Changing side chains on a minibinder for acylphosphatase-2

The target is acylphosphatase-2: MANLAKATGKLKSVDYEVFGRVQGVCFRMYTEDEARKLGVVGWVKNTRQGTVTGQVQGPEDKVNSMKAWLSRVGSPSSRIDRIDFNDEKEITKLQYNGFSTRY

The starting minibinder is: QNLAELAAGLSPRELKTLRRGLRWIARQARKVAAEGGSREEVRQLIIMELRDFYEGEKSPAIRARPERAIRVVEAAQ

Folding the sequences together gives this model.
């Protein structure tokens, strides 16, 4: 029963909230695509306050890559003014089967 | 559905962008329906996501047509 996860083994979970021009710019669609490319799981949602929030879980290096994308790239039409990361922690197992948009 | 009507006048790149967005929206609609969403909830989600998609696109040709896409969804019931 070798590497069920990546060789690094460590799984991370982090919550996020993205501020800026991040709604009405296809942000959630592109977030799902990036998460799929990186192999991370979790969810993304528009808030009533005009932000985008969610949770990312996966191998530490992939979670770090997703954090970088959420912080500096985003969707083509977005403008990311600030991002908050919360509850970043090591986990023992993934809590989601894929990456989805919530409503 | 009237995809040809929605695609009229678009370049190949713009058409690819439109198809990607419509496919993503359809996927969200199917998920909500599978999770027990009513027909009306699914319809309103599609309309909301269409507005978000068209507002979020940089292409003027795509941005000019949100009402047509919404009418296609409403007609499909």
């Amino acid at each position: 029963m070798a590497n069920l996860a990546k060789a690094t083994g460590k799984l991370k979970s982090v919550d996020y909230e993205v501020f800026g021009r991040v709604q009405g710019v296809c942000f959630r669609m592109y977030t799902e695509d990036e998460a799929r490319k990186l192999g991370v799981v979790g969810w993304v949602k528009n808030t009533r306050q005009g932000t985008v929030t969610g949770q990312v879980q996966g191998p530490e290096d992939k979670v770090n890559s997703m954090k970088a994308w959420l912080s500096r790239v985003g969707s083509p039409s977005s403008r990311i003014d600030r991002i908050d990361f919360n509850d970043e922690k090591e986990i023992t197992k993934l809590q989601y089967n894929g990456f989805s948009t919530r409503y | 559905q009237n995809l040809a009507e929605l695609a009229a006048g678009l370049s190949p790149r713009e058409l690819k962008t439109l198809r990607r967005g419509l496919r993503w929206i359809a996927r969200q609609a199917r998920k909500v329906a599978a999770e027990g969403g009513s027909r009306e909830e699914v319809r309103q989600l599609i309309i909301m996501e269409l507005r978000d998609f068209y507002e979020g696109e940089k292409s003027p040709a795509i941005r000019a047509r949100p009402e047509r896409a919404i009418r296609v969804v409403e007609a499909a019931q």

All structures and binding effects described here are predicted by computation, not measured.

1. The first mutant carries D52→E, G56→H and E57→H. D52, in the binder's third helix, hydrogen-bonds to the backbone of target G24 and forms a salt bridge with target R28. In the following loop, G56 makes backbone hydrogen bonds with target G24 and S77, while E57 grazes target C26. Predicted binding is essentially unaffected, and the starting design remains the running best. Glutamate keeps the aspartate's charge and partners. H56 trades the hydrogen bonds for packing on target V25, which may compensate, and H57 makes no lasting contact.

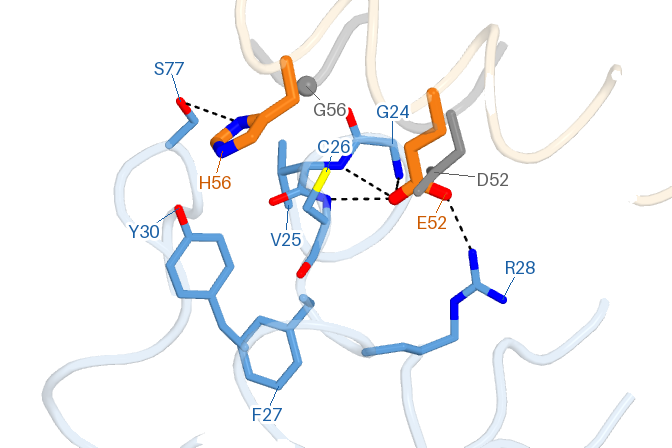
D52→E and G56→H near target G24, V25, R28 and S77, with old side chains gray, new ones orange and target residues blue. Each close-up shows one of several predicted models, with close polar atoms joined by dashes; a bond that most other predictions lack is treated as absent in the text.

2. Next, G56→H comes with R20→L and W24→K in the second helix. R20 lies against target Y30 and pairs with target D33. W24 covers target R28, M29 and E32, hydrogen-bonding to the last. For this mutant, predicted affinity declines steeply, and no reliable bound arrangement emerges. Since H56 was tolerated earlier, suspicion falls on losing the salt bridge, the broad aromatic ring, or both.

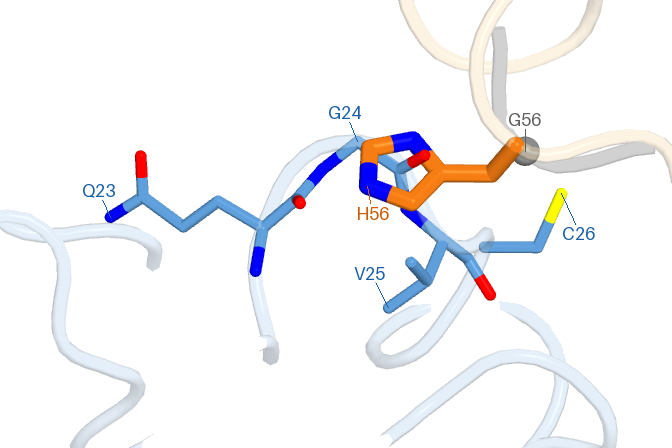
G56→H, overlaid on the earlier design's pose, beside target Q23 through C26.

3. Q28→R and V32→H alter two second-helix residues that pack against target Y103. Here is what the pair does in the prediction: it lowers affinity sharply, leaving the binder's placement uncertain. Both replacements are larger and may crowd the tyrosine, though their effects cannot be separated.

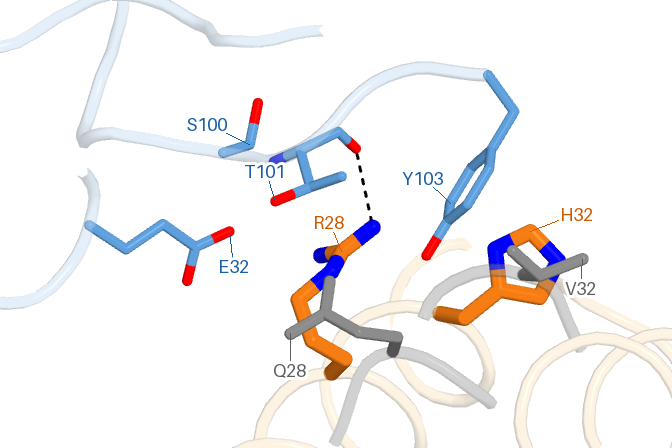
Q28→R and V32→H with target E32, S100, T101 and Y103.

4. This mutant combines V32→P, D52→E and F53→Y. V32 rests on target Y103, D52 engages target G24 and R28, and F53 just reaches target C26. The computed effect on binding is strongly negative, with no dependable model of the complex. Proline is a plausible cause because it lacks the amide hydrogen a helix needs. E52 was tolerated before, but the new tyrosine hydroxyl could also contribute.

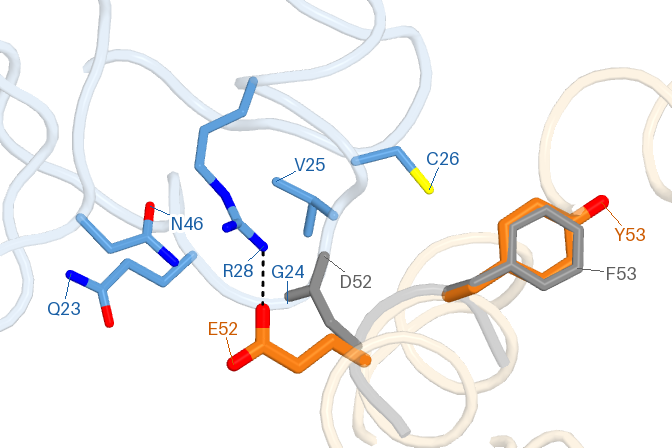
D52→E and F53→Y near target G24, C26 and R28.

5. The swaps are G21→D in the second helix, with L45→F and F53→L in the third. G21 and F53 lightly touch target M29 and C26, respectively, and L45 packs on target Y103. The mutant is predicted to bind the target far worse, and its position is unresolved. A charge beside methionine may be costly, as may reshaping two hydrophobic side chains.

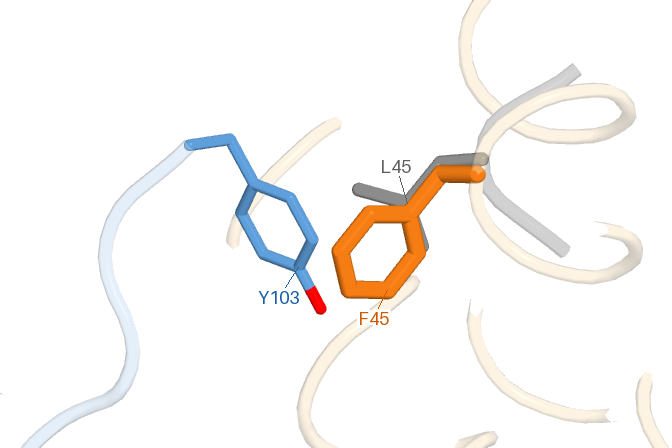
L45→F, overlaid on the earlier design's pose, beside target Y103.

6. Q28→E acidifies a residue lying on target Y103, and G56→A adds a methyl group where the binder's backbone bonds to target G24 and S77. With these swaps, predicted binding suffers. E28 keeps its packing and hydrogen-bonds to the tyrosine, but sits near target E32, which probably repels it. A56 packs on target V25 and C26 and retains only the bond to S77. Binder E57 gains a hydrogen bond to target Y30, while binder D52 loses its bond to target G24 and binder E49 stops packing on target Y103.

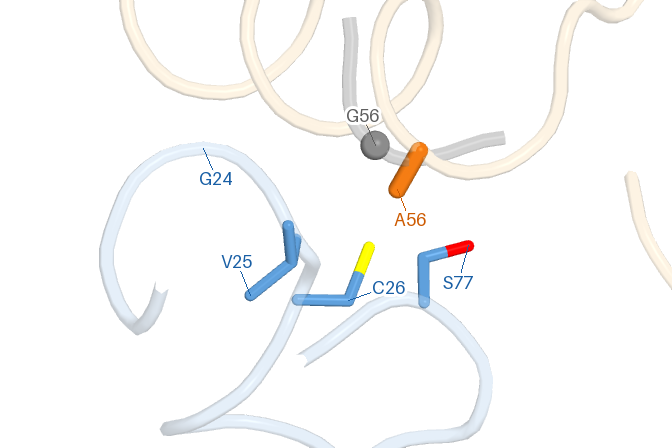
G56→A with target G24, V25, C26 and S77.

7. Q28→R and L45→W change two neighbors of target Y103, while G56→Q changes the loop residue bonded to target G24 and S77. For this mutant, modelled affinity falls heavily, and no trustworthy pose is found. As in mutants 3 and 5, extra bulk around the tyrosine is a possible reason, although other swaps always accompany it.

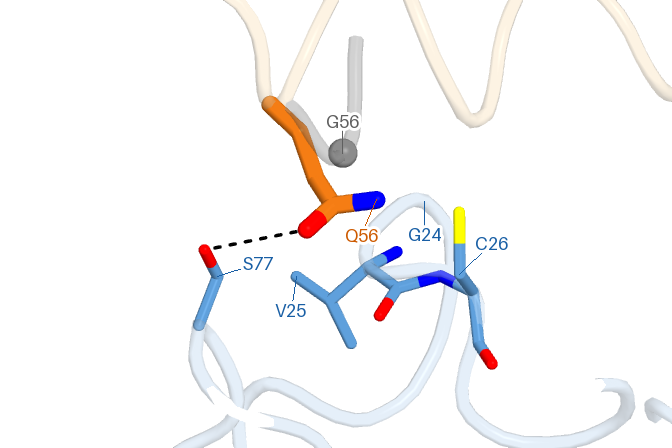
G56→Q with target G24, V25, C26 and S77.

8. R20→E, E49→D and D52→S all involve salt bridges. R20 pairs with target D33, and E49 and D52 both pair with target R28. E49, in the third helix, also packs on and hydrogen-bonds to target Y103. Together the swaps greatly lower predicted affinity, and the binder finds no convincing placement. Reversing the charge at position 20 would set one acid against another, while the shorter residues may weaken the hold on the target's arginine.

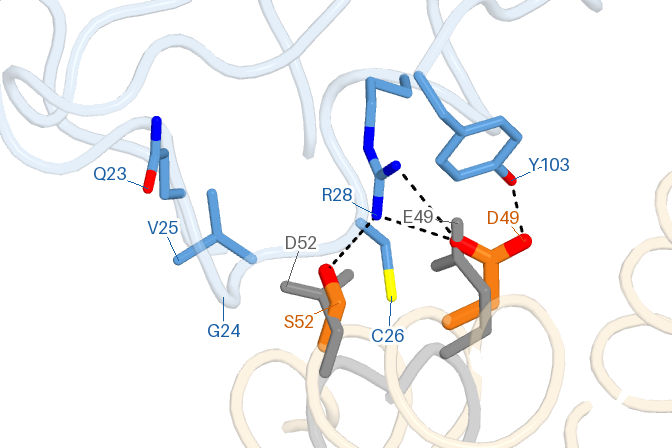
D52→S and E49→D near target G24, R28 and Y103.

9. R27→A removes a second-helix charge close to the like-charged target R36. It comes with E49→D, which shortens the acid serving target R28 and Y103. The predicted effect on binding is negative. A27 has no stable contact, and D49 keeps all the glutamate's interactions, so the contacts do not explain the loss. The shorter acid may reach its partners with poorer geometry.

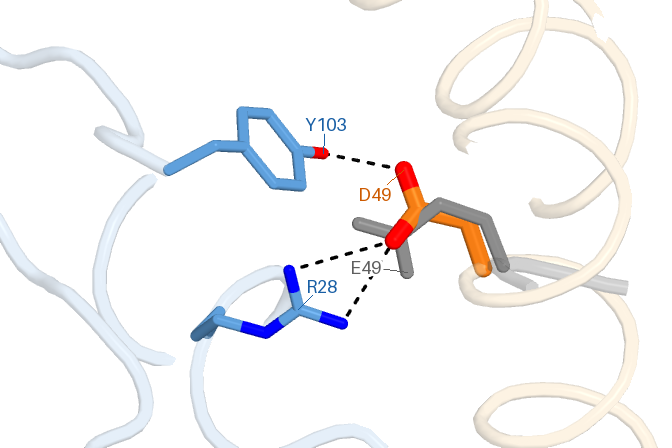
E49→D with target R28 and Y103.

10. G37→A changes a loop residue with no regular target contact, and D52→L replaces the acid bonded to target G24 and R28. The mutant is expected to bind the target better and becomes the running best, carrying both swaps forward. L52 gives up the hydrogen bond and salt bridge but still packs on target G24, while A37 stays out of contact. Binder R20 gains packing on target M29, binder W24 stops packing on target E32, and binder G56 loses its bond to target S77. Leucine may help because it sheds water more cheaply than an acid and favors a helix, but the alanine could share the credit.

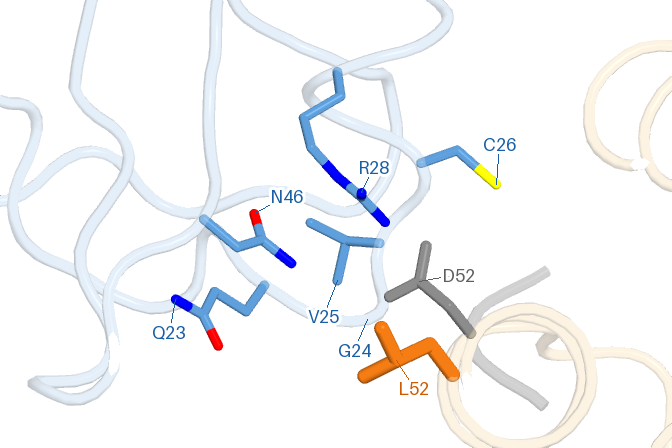
D52→L near target Q23, G24, R28 and N46.

11. The next swaps are K31→R and E55→P. K31, in the second helix, packs on target S100 and hydrogen-bonds to the backbone of target T101, while E55, in a loop, skims target G24. On this pair, predicted binding improves, and both swaps join the running best. R31 keeps the hydrogen bond, though not the packing, and P55 has no persistent contact. Binder W24 regains target E32, and binder F53 now packs on target M29. Arginine offers more hydrogen-bond donors to a backbone carbonyl, and proline may stiffen the loop. Either could account for the gain.

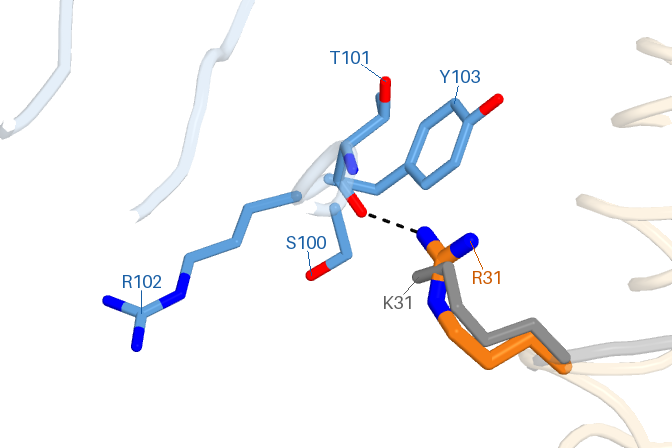
K31→R with target S100 through Y103.

12. T17→A and A26→L fall in the second helix and I46→Y in the third, all without steady contact with the target. For this mutant, predicted affinity declines severely. The new residues make no steady contact either, so the interface offers no explanation. The larger leucine or tyrosine may disturb the binder's own packing.

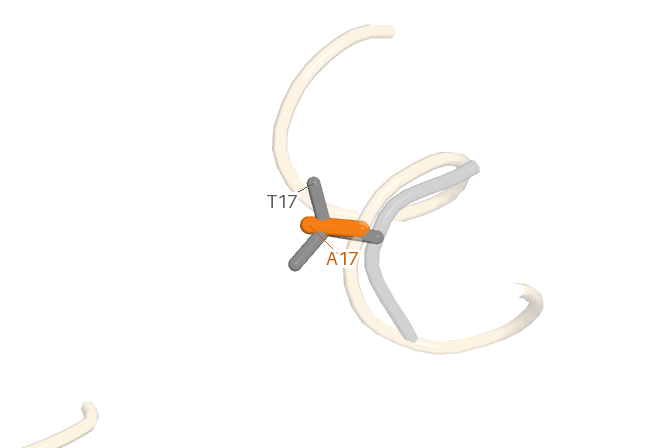
T17→A, with no target residue near enough to draw.

13. G21→I adds a branched side chain where glycine brushes target M29, and P66→A changes a later helix away from the interface. The pair leaves computed affinity about unchanged, and neither swap is kept. I21 packs on target C26 and M29, and binder R27 gains a salt bridge with target E32, but binder F53 loses its packing on target M29. Gains and losses may cancel.

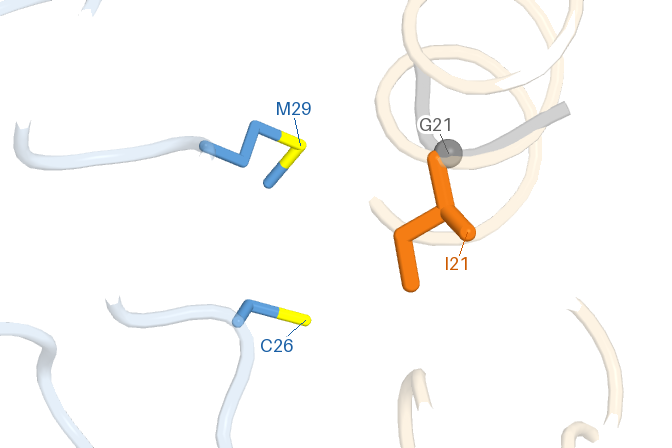
G21→I with target C26 and M29.

14. This mutant carries R31→Q, L52→D and S59→N. R31 bonds to the backbone of target T101, L52 now only grazes target G24, R28 and N46, and the loop residue S59 has no regular contact. The effect on modelled binding is negative. Q31 loses the hydrogen bond, perhaps for lack of reach, and N59 adds no contact. D52 recovers its original hydrogen bond and salt bridge, yet these do not offset the loss. That agrees with mutant 10, although neither isolates position 52.

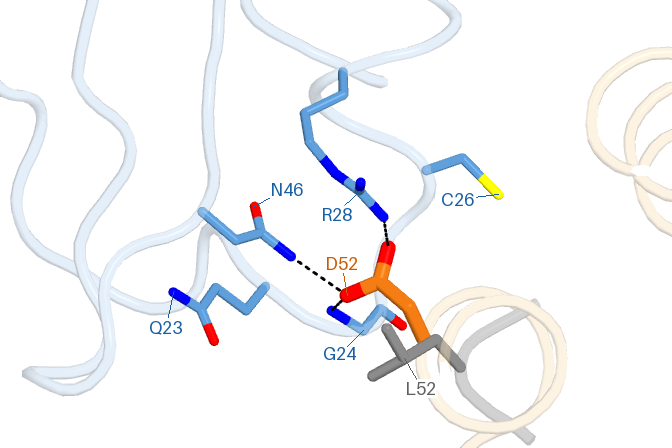
L52→D near target G24, R28 and N46.

15. W24→I and R31→H shorten two second-helix side chains. W24 spans target R28, M29, E32 and T101 and hydrogen-bonds to E32, while R31 bonds to the target's T101 backbone. The mutant is predicted to bind much worse, with no credible docked structure. Isoleucine has neither the ring's breadth nor its hydrogen-bond donor, and histidine may fall short of the backbone. Mutant 2 also points to the tryptophan's importance.

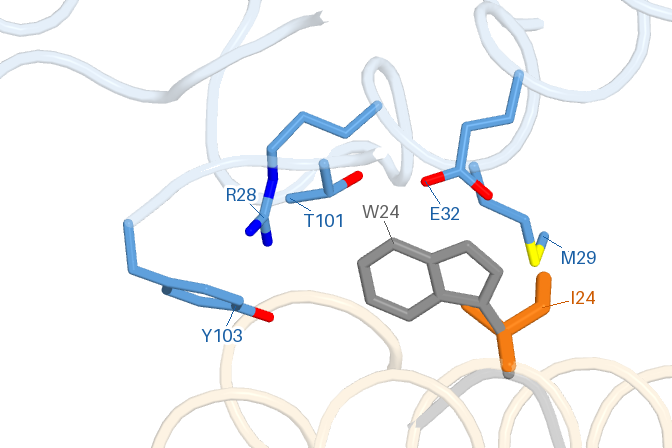
W24→I, overlaid on the earlier design's pose, near target R28, M29, E32 and T101.

16. G21→I returns at the glycine beside target M29, now with I47→L and R68→E, two helical positions without lasting target contact. With these swaps, predicted binding improves, and all three enter the running best. I21 packs on target C26, while binder W24 and F53 lose their packing on target E32 and M29, respectively. L47 and E68 remain out of contact. Because I21 brought no net gain in mutant 13, its partners may matter, perhaps through the binder's fold or overall charge.

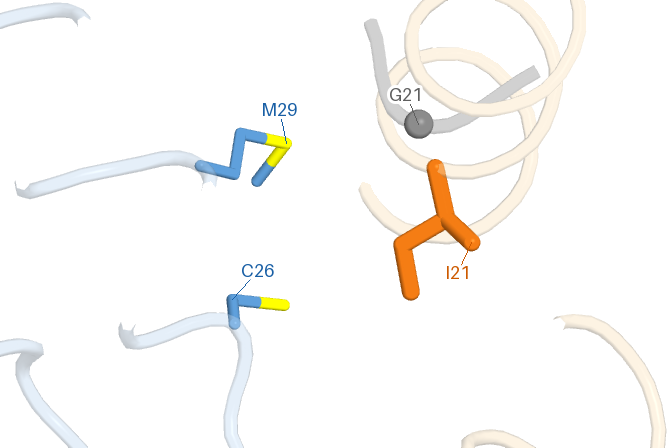
G21→I beside target C26 and M29.

17. A26→L and A29→G change second-helix alanines that do not engage the target. For this mutant, expected affinity declines. Neither new residue makes a stable contact, so the cause is probably indirect. Glycine tends to loosen helices, and L26, also present in mutant 12, may fit poorly within the binder.

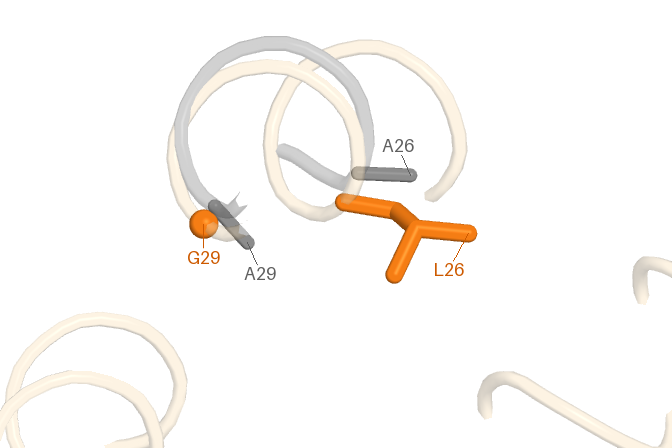
A26→L and A29→G, with no target residue near enough to draw.

18. A4→L in the first helix and L15→R in the second also replace residues with no steady target contact. This pair keeps predicted affinity about the same and is not carried forward. Both new side chains stay off the interface, and these positions appear tolerant.

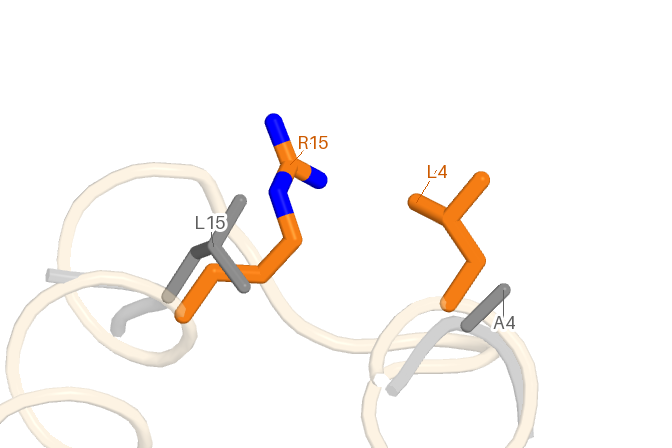
A4→L and L15→R, with no target residue near enough to draw.

The overall best is mutant 16, which carries G21→I, K31→R, G37→A, I47→L, D52→L, E55→P and R68→E. It is predicted to bind far better than the starting design, through a confidently modelled interface.

Its sequence is: QNLAELAAGLSPRELKTLRRILRWIARQARRVAAEGASREEVRQLILMELRLFYPGEKSPAIRARPEEAIRVVEAAQ

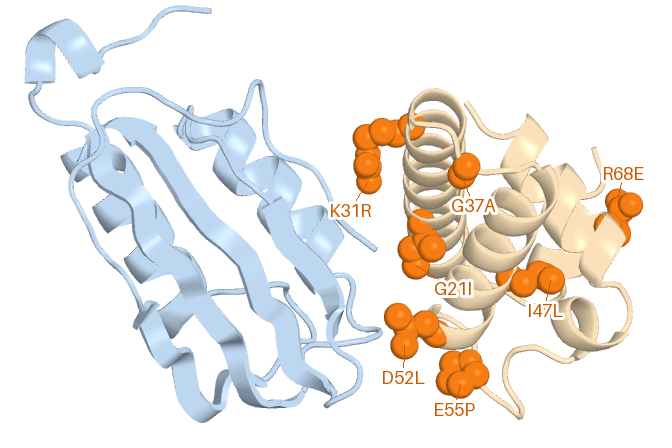
The final complex, with the target pale blue, the binder pale orange and side chains that differ from the start as orange spheres.

The predictions favor a binder that surrounds target Y103 with Q28, V32, L45, M48 and E49, the last also pairing with target R28. They favor a broad aromatic ring at binder position 24, lying across target R28, M29 and T101 and donating a hydrogen bond to target E32. Long, positive side chains suit binder position 20, against target M29, Y30 and D33, and position 31, which reaches the target's T101 backbone. The target's loop from Q23 to C26 accepts hydrophobic cover from binder I21, L52 and F53, with no need for a salt bridge at position 52.

The predictions argue against extra bulk around target Y103, acids facing target E32 or D33, shorter side chains at binder positions 24, 31 and 49, and proline or added glycine within the second helix. They also caution against leucine at binder position 26, despite its lack of target contact. Every mutant combines swaps, so these preferences remain inferences about individual positions.